User: The target is a sulfotransferase family protein from Alphaproteobacteria.

Target sequence: MLIFWDQRLVFLATPKAGSSAVEVALDSLAAVSVTRPEPLKHMSARDFATHLAPYITSQAGEPFTTVALMREPIDWLRSWYRFVQRDDFENPDHPLNGLSFEMFVQDFISTTPPKHARILRQHEFLTDATGTPVVDRIFRYEAMDDFVHFLEDMLDCAITLPRVNVPPAVETSLSRETEERLREAMSDDFALYQSLN

Starting nanobody, numbered sequentially along its chain: QVQLVESGGGLVQAGGSLRLSCAASGFTVSRAIVAWFRRAPGKEREFVAYISARSGRTEYTDSVKGRFTISRDHAKNTVSLQMNSLRPEDTAVYYCAKEADDVPFEFVYWGQGTRVTVSA

Folding the sequences together gives this model.
């Protein structure tokens, strides 16, 4: 989470949706930078609106504009799959060794997901209990230039994100049947993502 | 906080060899994708090689395949680039980079770079 006090702007860091590039570029411009611990770094928009927004609004004498990123839901889940797989290097007998993305998705959409697949979704970070967005501006991670232009206008400066993408050599493909089931199980995330712009 | 410090650059004759080293702190080199990039004078930064977080699989840009080898040392928390059969076109500033914590294969953490000059 980054707070730009003078500009009355708050960046809410949706997990696995591009917050690292934003933090590296803009940490020095923020009056408040929360990069640890994880629960505060990734404070949900709901928790922010309920607990922190009233306090900072009172201190500033006016409300803050909130902004966040949302990633395409399947690519977002690929980032979680990669993140879960990192722990396997420290324990070669780890039960997730050799778990394909197809199998990880089947765990994620099961009625009783195992612990490694119990992941809070992007719509849960970005909406209230009724499913209504509680962030003033949500940008697609895939449309990063639109997000950067918004930040440049709000902060009145030129911004270059320190990001370079390299295509992975190993693909994380899904069967047609599994992808269809995943889209159904993530229907709230897809509805929110498709409503952007 | 993530830090990357490159070393081992210098002047070498064509056909020679150099070994670059990247000292990492704030993360474990086996738990993230680490890459080498280079920037030749007047050119944009280009990908050279990466080493995968899980299996340690390596990938190279075509112009360096068979000449360069990326490796890691878990005990020293370092990533190295062995550069053999160097050519004048390999002259560049070489950068070590780490992927984002949240987006795979998006490189967002950068070292200051080490200069490699290959003379004819």
């Amino acid at each position: 989470m980054l707070i730009f006090w003078d500009q009355r702007l708050v960046f809410l860091a949706t997990p696995k949706a591009g917050s690292s590039a934003v933090e590296v570029a803009l940490d020095s411009l923020a009056a408040v930078s929360v990069t640890r611990p994880e629960p505060l770094k990734h404070m949900s928009a709901r928790d922010f609106a309920t607990h922190l927004a009233p306090y900072i609004t009172s201190q500033a004498g006016e409300p803050f504009t909130t902004v966040a990123l949302m990633r395409e839901p399947i690519d977002w889940l690929r980032s979680w799959y990669r993140f879960v797989q990192r722990d396997d290097f420290e324990n070669p007998d780890h039960p997730l060794n050799g778990l394909s993305f197809e199998m990880f998705v089947q765990d994620f959409i099961s009625t009783t997901p195992p612990k490694h697949a119990r992941i809070l979704r992007q719509h849960e970070f970005l909406t209230d209990a009724t499913g209504t967005p509680v962030v003033d501006r949500i940008f697609r991670y895939e449309a990063m230039d639109d997000f950067v232009h918004f930040l440049e206008d709000m902060l009145d400066c030129a911004i270059t994100l320190p990001r370079v993408n390299v295509p992975p050599a190993v693909e994380t493909s899904l069967s047609r049947e599994t992808e269809e089931r995943l889209r159904e199980a993530m229907s709230d995330d897809f509805a929110l993502y498709q409503s952007l712009n | 906080q993530v830090q990357l410090v490159e070393s081992g650059g210098g002047l070498v004759q064509a056909g020679g060899s150099l070994r670059l080293s990247c000292a990492a702190s704030g993360f474990t080199v086996s738990r993230a994708i680490v890459a080498w990039f280079r920037r030749a004078p007047g050119k944009e930064r280009e990908f050279v090689a990466y080493i995968s977080a899980r299996s340690g699989r390596t990938e190279y840009t075509d112009s360096v395949k068979g000449r360069f080898t990326i490796s890691r040392d878990h005990a020293k928390n370092t990533v190295s680039l062995q550069m053999n059969s160097l050519r004048p076109e390999d002259t560049a500033v070489y950068y070590c980079a780490k992927e984002a914590d949240d987006v795979p294969f998006e490189f967002v953490y950068w070292g200051q770079g080490t200069r490699v000059t290959v003379s004819a």

Advisor: All structures and binding outcomes here are computed predictions, with no measurements behind them.

User: Binder V103, in CDR3, grazes target G18, R71, S79 and Y141. Predict the consequence of V103T for target engagement.

Advisor: Probably no change in engagement, so V103 stays. Threonine brushes target K16, A17, G18, R71 and S79, while binder D102 loses its contacts with G18. The two side chains are similar in shape, which may explain the tolerance.

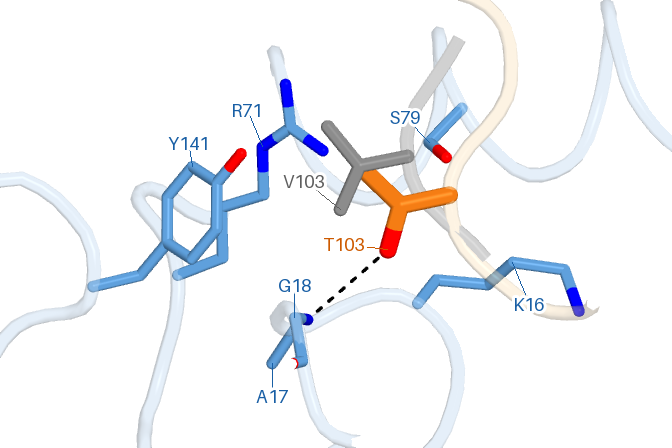
V103T near target K16, G18, R71 and S79, with the old side chain gray, the new one orange and target residues blue. These views use one predicted model apiece and draw its polar contacts as dashes; a bond that most other predictions lack is treated as absent in the text.

User: Binder S55, in CDR2, has no stable target contact. Is S55R likely to strengthen binding?

Advisor: No, it is probably neutral, and S55 remains. Arginine rests against target D88, and binder R54 gains a salt bridge to target D87. However, binder Y50 loses its hydrogen bond to target A169, and binder P104 its packing against target S79, so gains and losses may cancel.

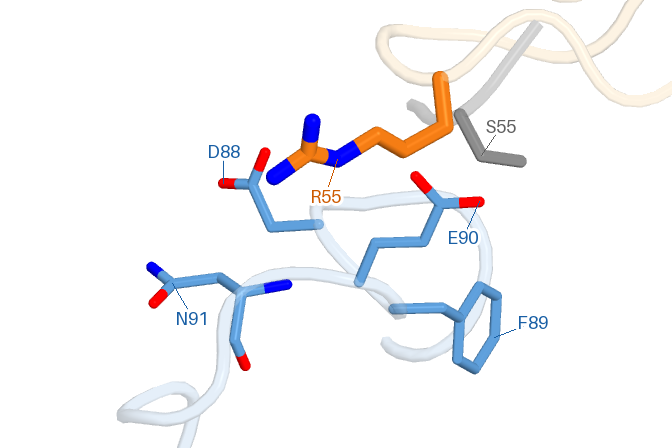
S55R near target D88 and F89, with the old binder overlaid on the new pose.

User: In CDR3, D101 lightly touches target K16, S20, F83 and R86, while binder D102 hydrogen-bonds to target G18, S19 and S20. Rate D101G with D102F as positive, negative or null for affinity.

Advisor: Strongly negative, most likely. The variant has no reliable binding pose. Phenylalanine cannot reproduce aspartate's hydrogen bonds and glycine may loosen the loop, but their effects cannot be separated.

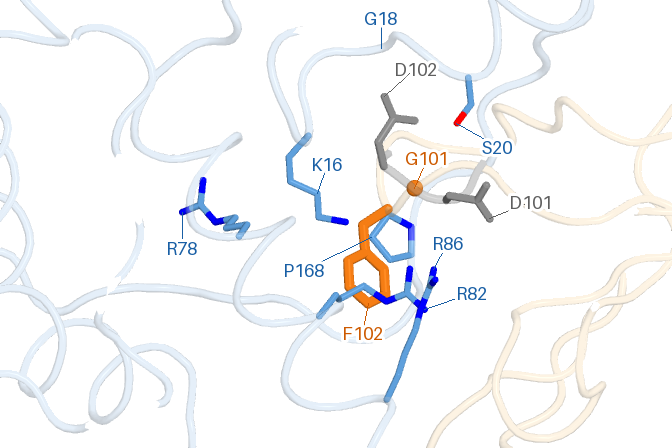
D101G and D102F overlaid on the earlier pose, near target K16, G18 and S20.

User: In CDR3, V108 lies against target A21 and R163, and Y109 against target V24. Assume V108Y and Y109E are introduced. Is binding predicted to drop?

Advisor: Yes, it is predicted to drop sharply, leaving the nanobody's placement uncertain. Tyrosine may be too bulky for valine's space, or glutamate may suit the nonpolar V24 poorly.

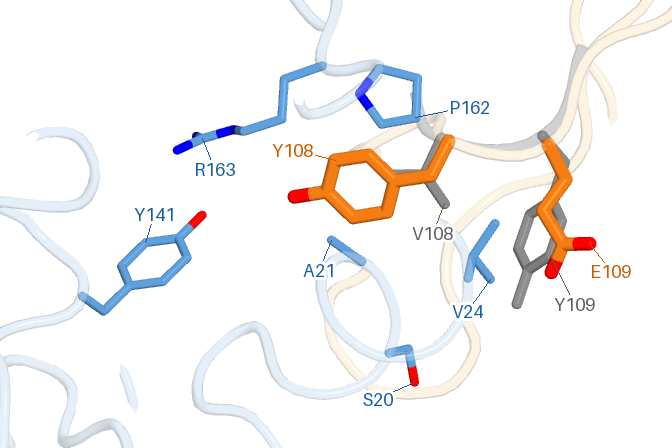
V108Y and Y109E near target A21, V24 and R163.

User: Binder A100, in CDR3, just reaches target S20 and R86. What does A100Q do to engagement?

Advisor: It probably weakens it. Glutamine contacts target G18 and S20 and hydrogen-bonds to the backbone of S19 and S20, but binder D102 loses hydrogen bonds to G18 and S20. The larger side chain seems to compete for a site that aspartate serves better.

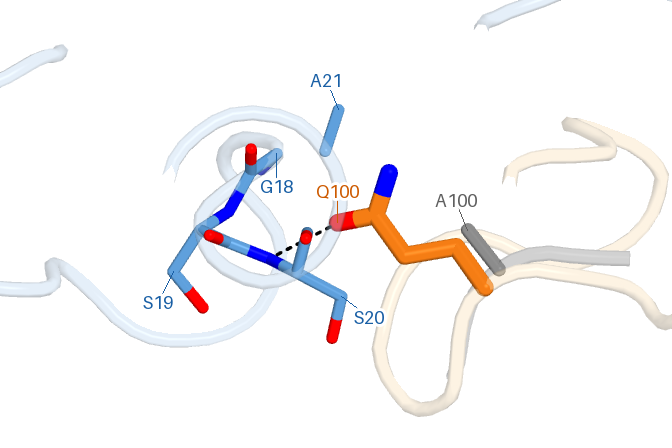
A100Q near target G18, S19 and S20.

User: CDR2's R54 leans on target F89. CDR3's F107 covers target V166 and pairs backbones with target V164. Are R54N and F107E together likely to strengthen binding?

Advisor: No, they probably weaken it greatly, and no dependable pose emerges. Placing a charge against the hydrophobic V166 is a plausible cause, though R54N may contribute.

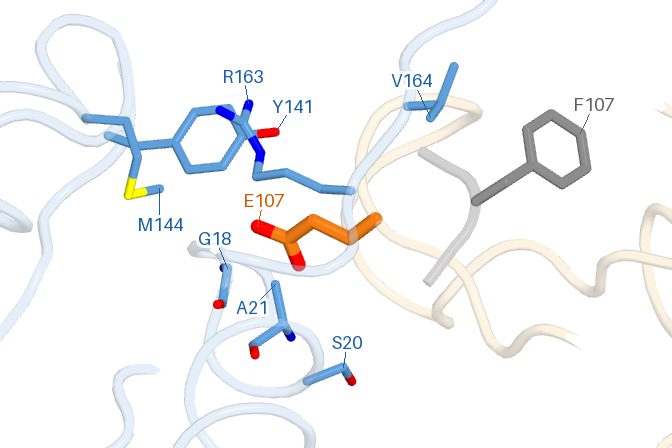
F107E overlaid on the earlier pose, near target Y141, R163 and V164.

User: CDR1's I33 has no consistent target contact, and CDR2's R57 skims target V170. How do I33V and R57S together rate for affinity?

Advisor: Positive, most likely, and this becomes the best design so far. V33 grazes target R82, while S57 has no lasting contact. Binder R54 gains a hydrogen bond to the backbone of target Q85, and binder V103 settles against target R71. The benefit may be indirect, and neither mutation can be credited alone.

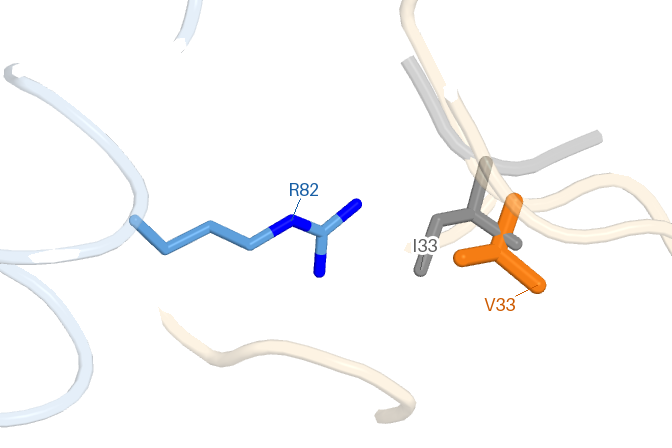
I33V near target R82.

User: Binder R54 now touches target R86 and F89 as well as bonding to Q85. Assume R54E is introduced. Is binding predicted to drop?

Advisor: No, it is predicted to rise, so R54E joins I33V and R57S in the best design so far. Glutamate lies against target Q85 and R86 and hydrogen-bonds to R86's backbone. Binder D101 and E106 gain hydrogen bonds to target S20 and N165 respectively, and binder P104 meets target F83. Removing a positive charge beside R86 may let the loops seat better.

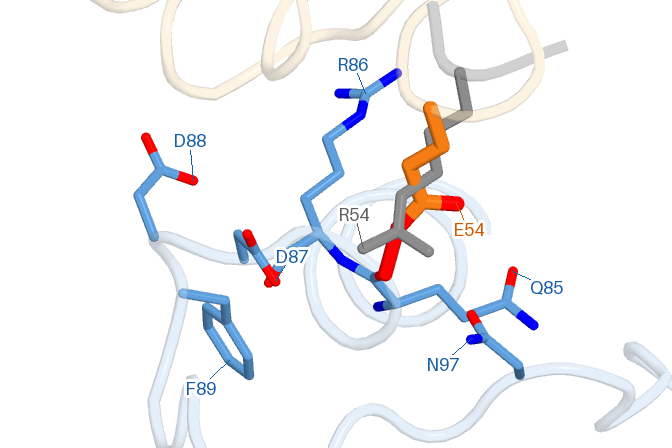
R54E near target Q85, R86 and F89.

User: In CDR3, E99 forms a salt bridge with target R86, and P104 nestles against target S79, R82 and F83. Predict the consequence of E99W with P104N.

Advisor: Probably much weaker engagement, with no trustworthy pose. The pair removes both a charge partner for R86 and a rigid ring against the target helix, and either loss could be responsible.

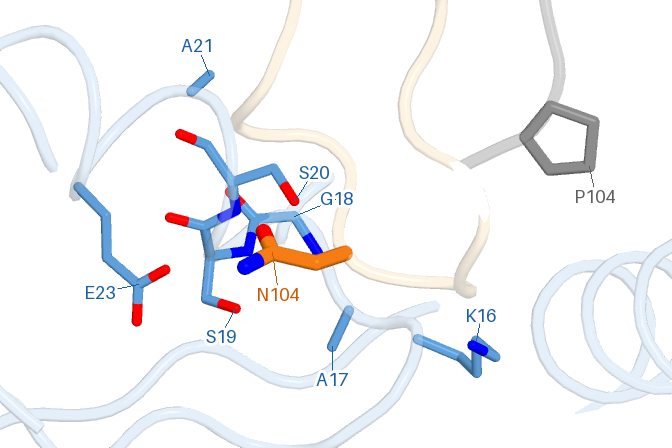
P104N overlaid on the earlier pose, near target K16, G18 and S20.

User: Binder A100 now lightly contacts target S20 and F83. Is A100Y likely to strengthen binding?

Advisor: No, it probably weakens it severely, and the binder cannot be placed with confidence. Together with A100Q, this suggests that the position has little room for a large side chain.

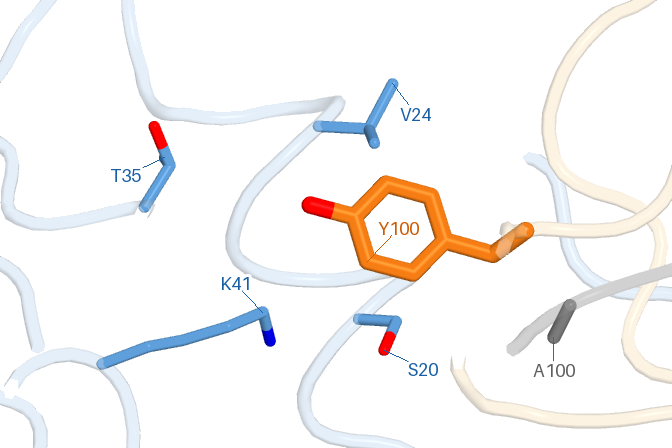
A100Y near target S20, V24, T35 and K41.

User: CDR2's Y50 sits against target V166 and hydrogen-bonds to the backbone of target A169. Rate Y50H as positive, negative or null for affinity.

Advisor: Negative, most likely. Histidine only brushes V166, and the hydrogen bond disappears. Its shorter side chain probably cannot span both contacts.

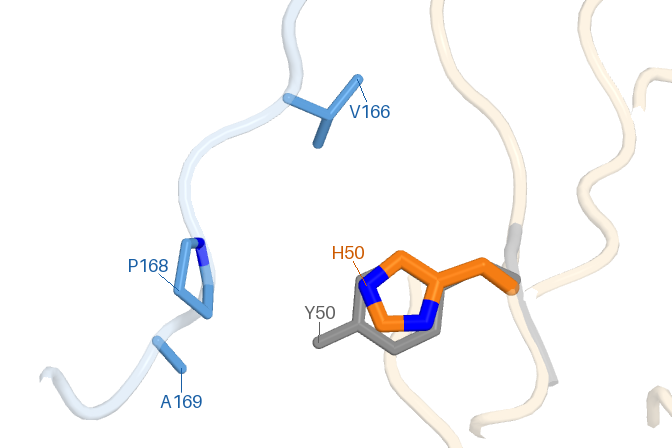
Y50H near target V166, P168 and A169.

User: Binder D102 contacts target K16 and hydrogen-bonds to the backbone of G18, S19 and S20, with further bonds to S20's side chain and S79. With D102T, is binding predicted to drop?

Advisor: Yes, a steep drop is predicted, with no well-defined pose. A run of backbone NH groups often cradles a negative charge, so neutral threonine is probably a poor substitute for aspartate here.

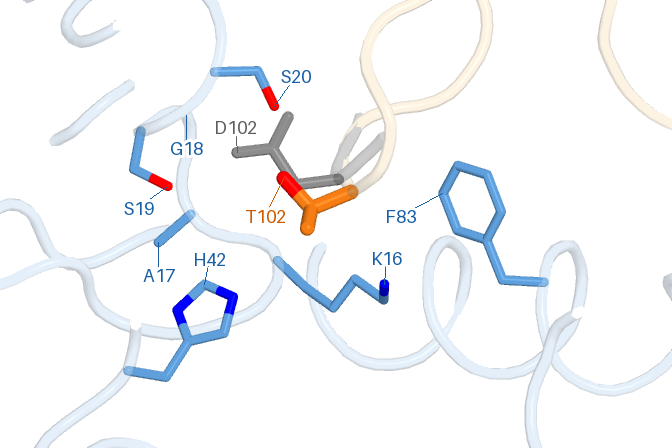
D102T overlaid on the earlier pose, near target K16, G18, S19 and S20.

User: Binder P104 rests on the target helix at S79, R82 and F83. Predict the consequence of P104W alone.

Advisor: Probably far weaker engagement, and the bound arrangement is uncertain. Proline may both shape CDR3 and fit compactly against the helix, roles that neither tryptophan nor the earlier asparagine would readily fill.

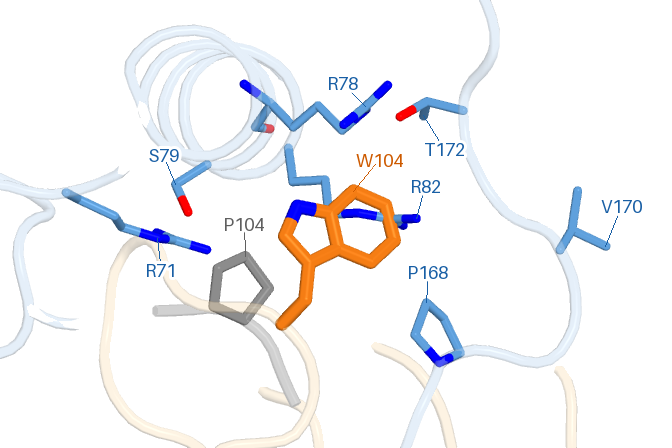
P104W overlaid on the earlier pose, near target R78, S79 and R82.

User: CDR1's R31 forms a salt bridge with target D87. Is R31S likely to strengthen binding?

Advisor: No, it probably weakens it. Serine makes only a glancing contact with target R86, and the lost charge pairing is the likely cost.

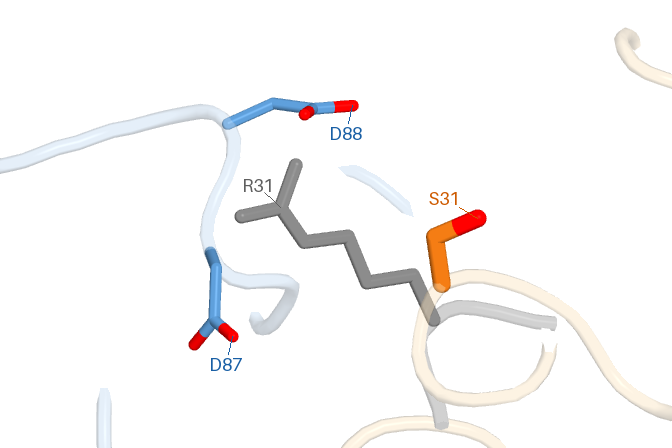
R31S near target D87 and D88.

User: CDR3's F105 touches target R82 and P168 and pairs backbones with target V166. Binder F107 covers V166 and pairs with target V164. Rate F105M with F107Y for affinity.

Advisor: Strongly negative, most likely, although both backbone bonds survive. M105 touches V166 and P168 but leaves R82, while Y107 stays on V166. Binder W110 gains contact with target P162, but binder Y50 and E54 lose packing against target V166 and R86 respectively, and binder E106 loses its hydrogen bond to target N165. Either mutation may disturb the surrounding fit.

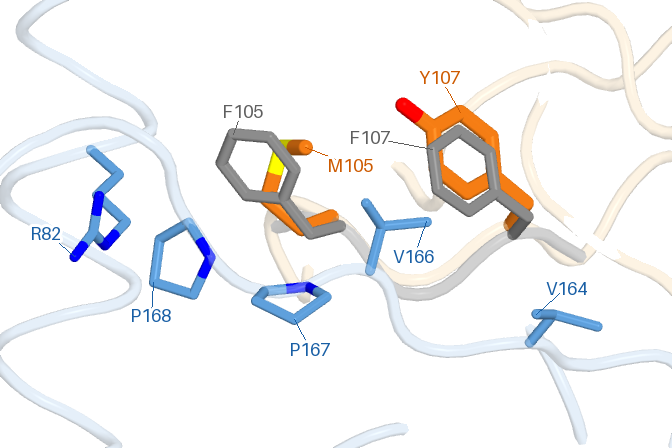
F105M and F107Y near target R82, V164, V166 and P168.

User: Binder F107 and Y109 lie against target V166 and V24 respectively. Assume F107N and Y109F are introduced. Is binding predicted to drop?

Advisor: Yes, it is predicted to fall a long way, with no reliable pose. Y109F keeps an aromatic ring, so the small, polar N107 is the likelier cause, though this variant does not isolate it.

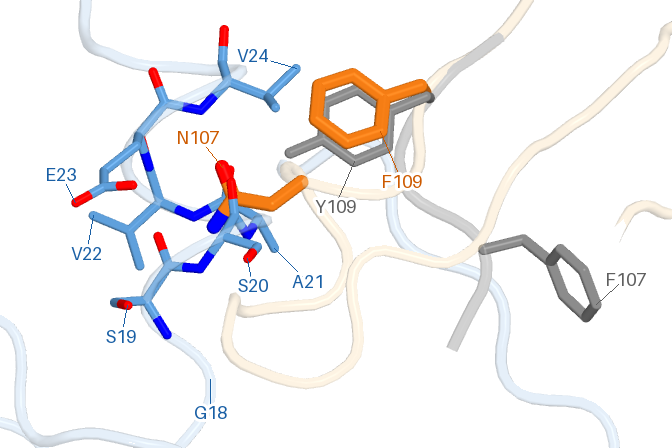
F107N and Y109F overlaid on the earlier pose, near target S20, A21 and V24.

User: Binder F107 has target V164 and V166 as its partners. Predict the consequence of F107M alone.

Advisor: Probably weaker engagement. Methionine keeps both contacts and binder F105 gains one with V166, but binder E106 loses its hydrogen bond to target N165. These changes explain little, though phenylalanine's rigid ring may simply fit better than a flexible chain.

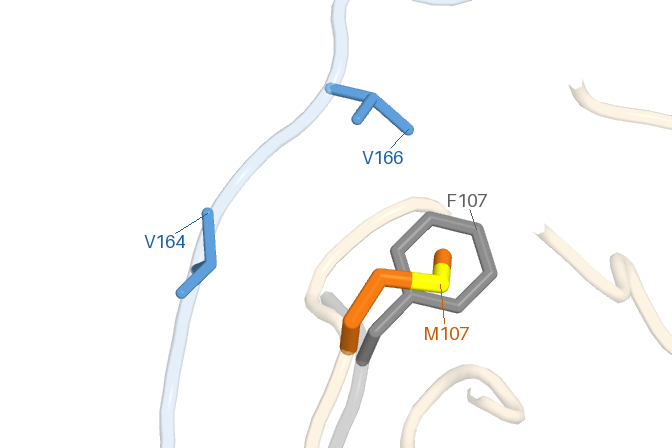
F107M near target V164 and V166.

User: Which design is best overall?

Advisor: The one carrying I33V, R57S and R54E, which is predicted to bind far better than the starting nanobody.

Final sequence: QVQLVESGGGLVQAGGSLRLSCAASGFTVSRAVVAWFRRAPGKEREFVAYISAESGSTEYTDSVKGRFTISRDHAKNTVSLQMNSLRPEDTAVYYCAKEADDVPFEFVYWGQGTRVTVSA

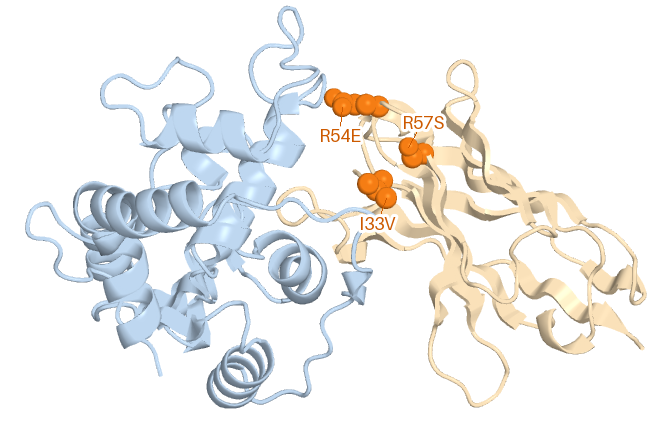
The final complex, with the target pale blue, the binder pale orange and the mutated side chains as orange spheres.

User: What does this target want from a binder?

Advisor: The predictions favor an interface led by CDR3. Aspartate at binder position 102 meets the target's G18 to S20 backbone, with a small residue at 100 leaving it room, and proline at 104 fits against the target helix. Phenylalanines at 105 and 107 pair with the target strand at V166 and V164, though only F107's value is shown separately.

Outside CDR3, they favor tyrosine at 50 to reach target V166 and A169, arginine at 31 for target D87, and glutamate over arginine at 54 beside target R86. Binder V33 and S57 are favored as a pair.

They argue against bulk at 100 or 104, removing the charge at 31 or 102, and replacing F107, even with hydrophobic methionine. Binder E99, V108 and Y109 also look worth keeping, although that evidence comes only from paired mutations.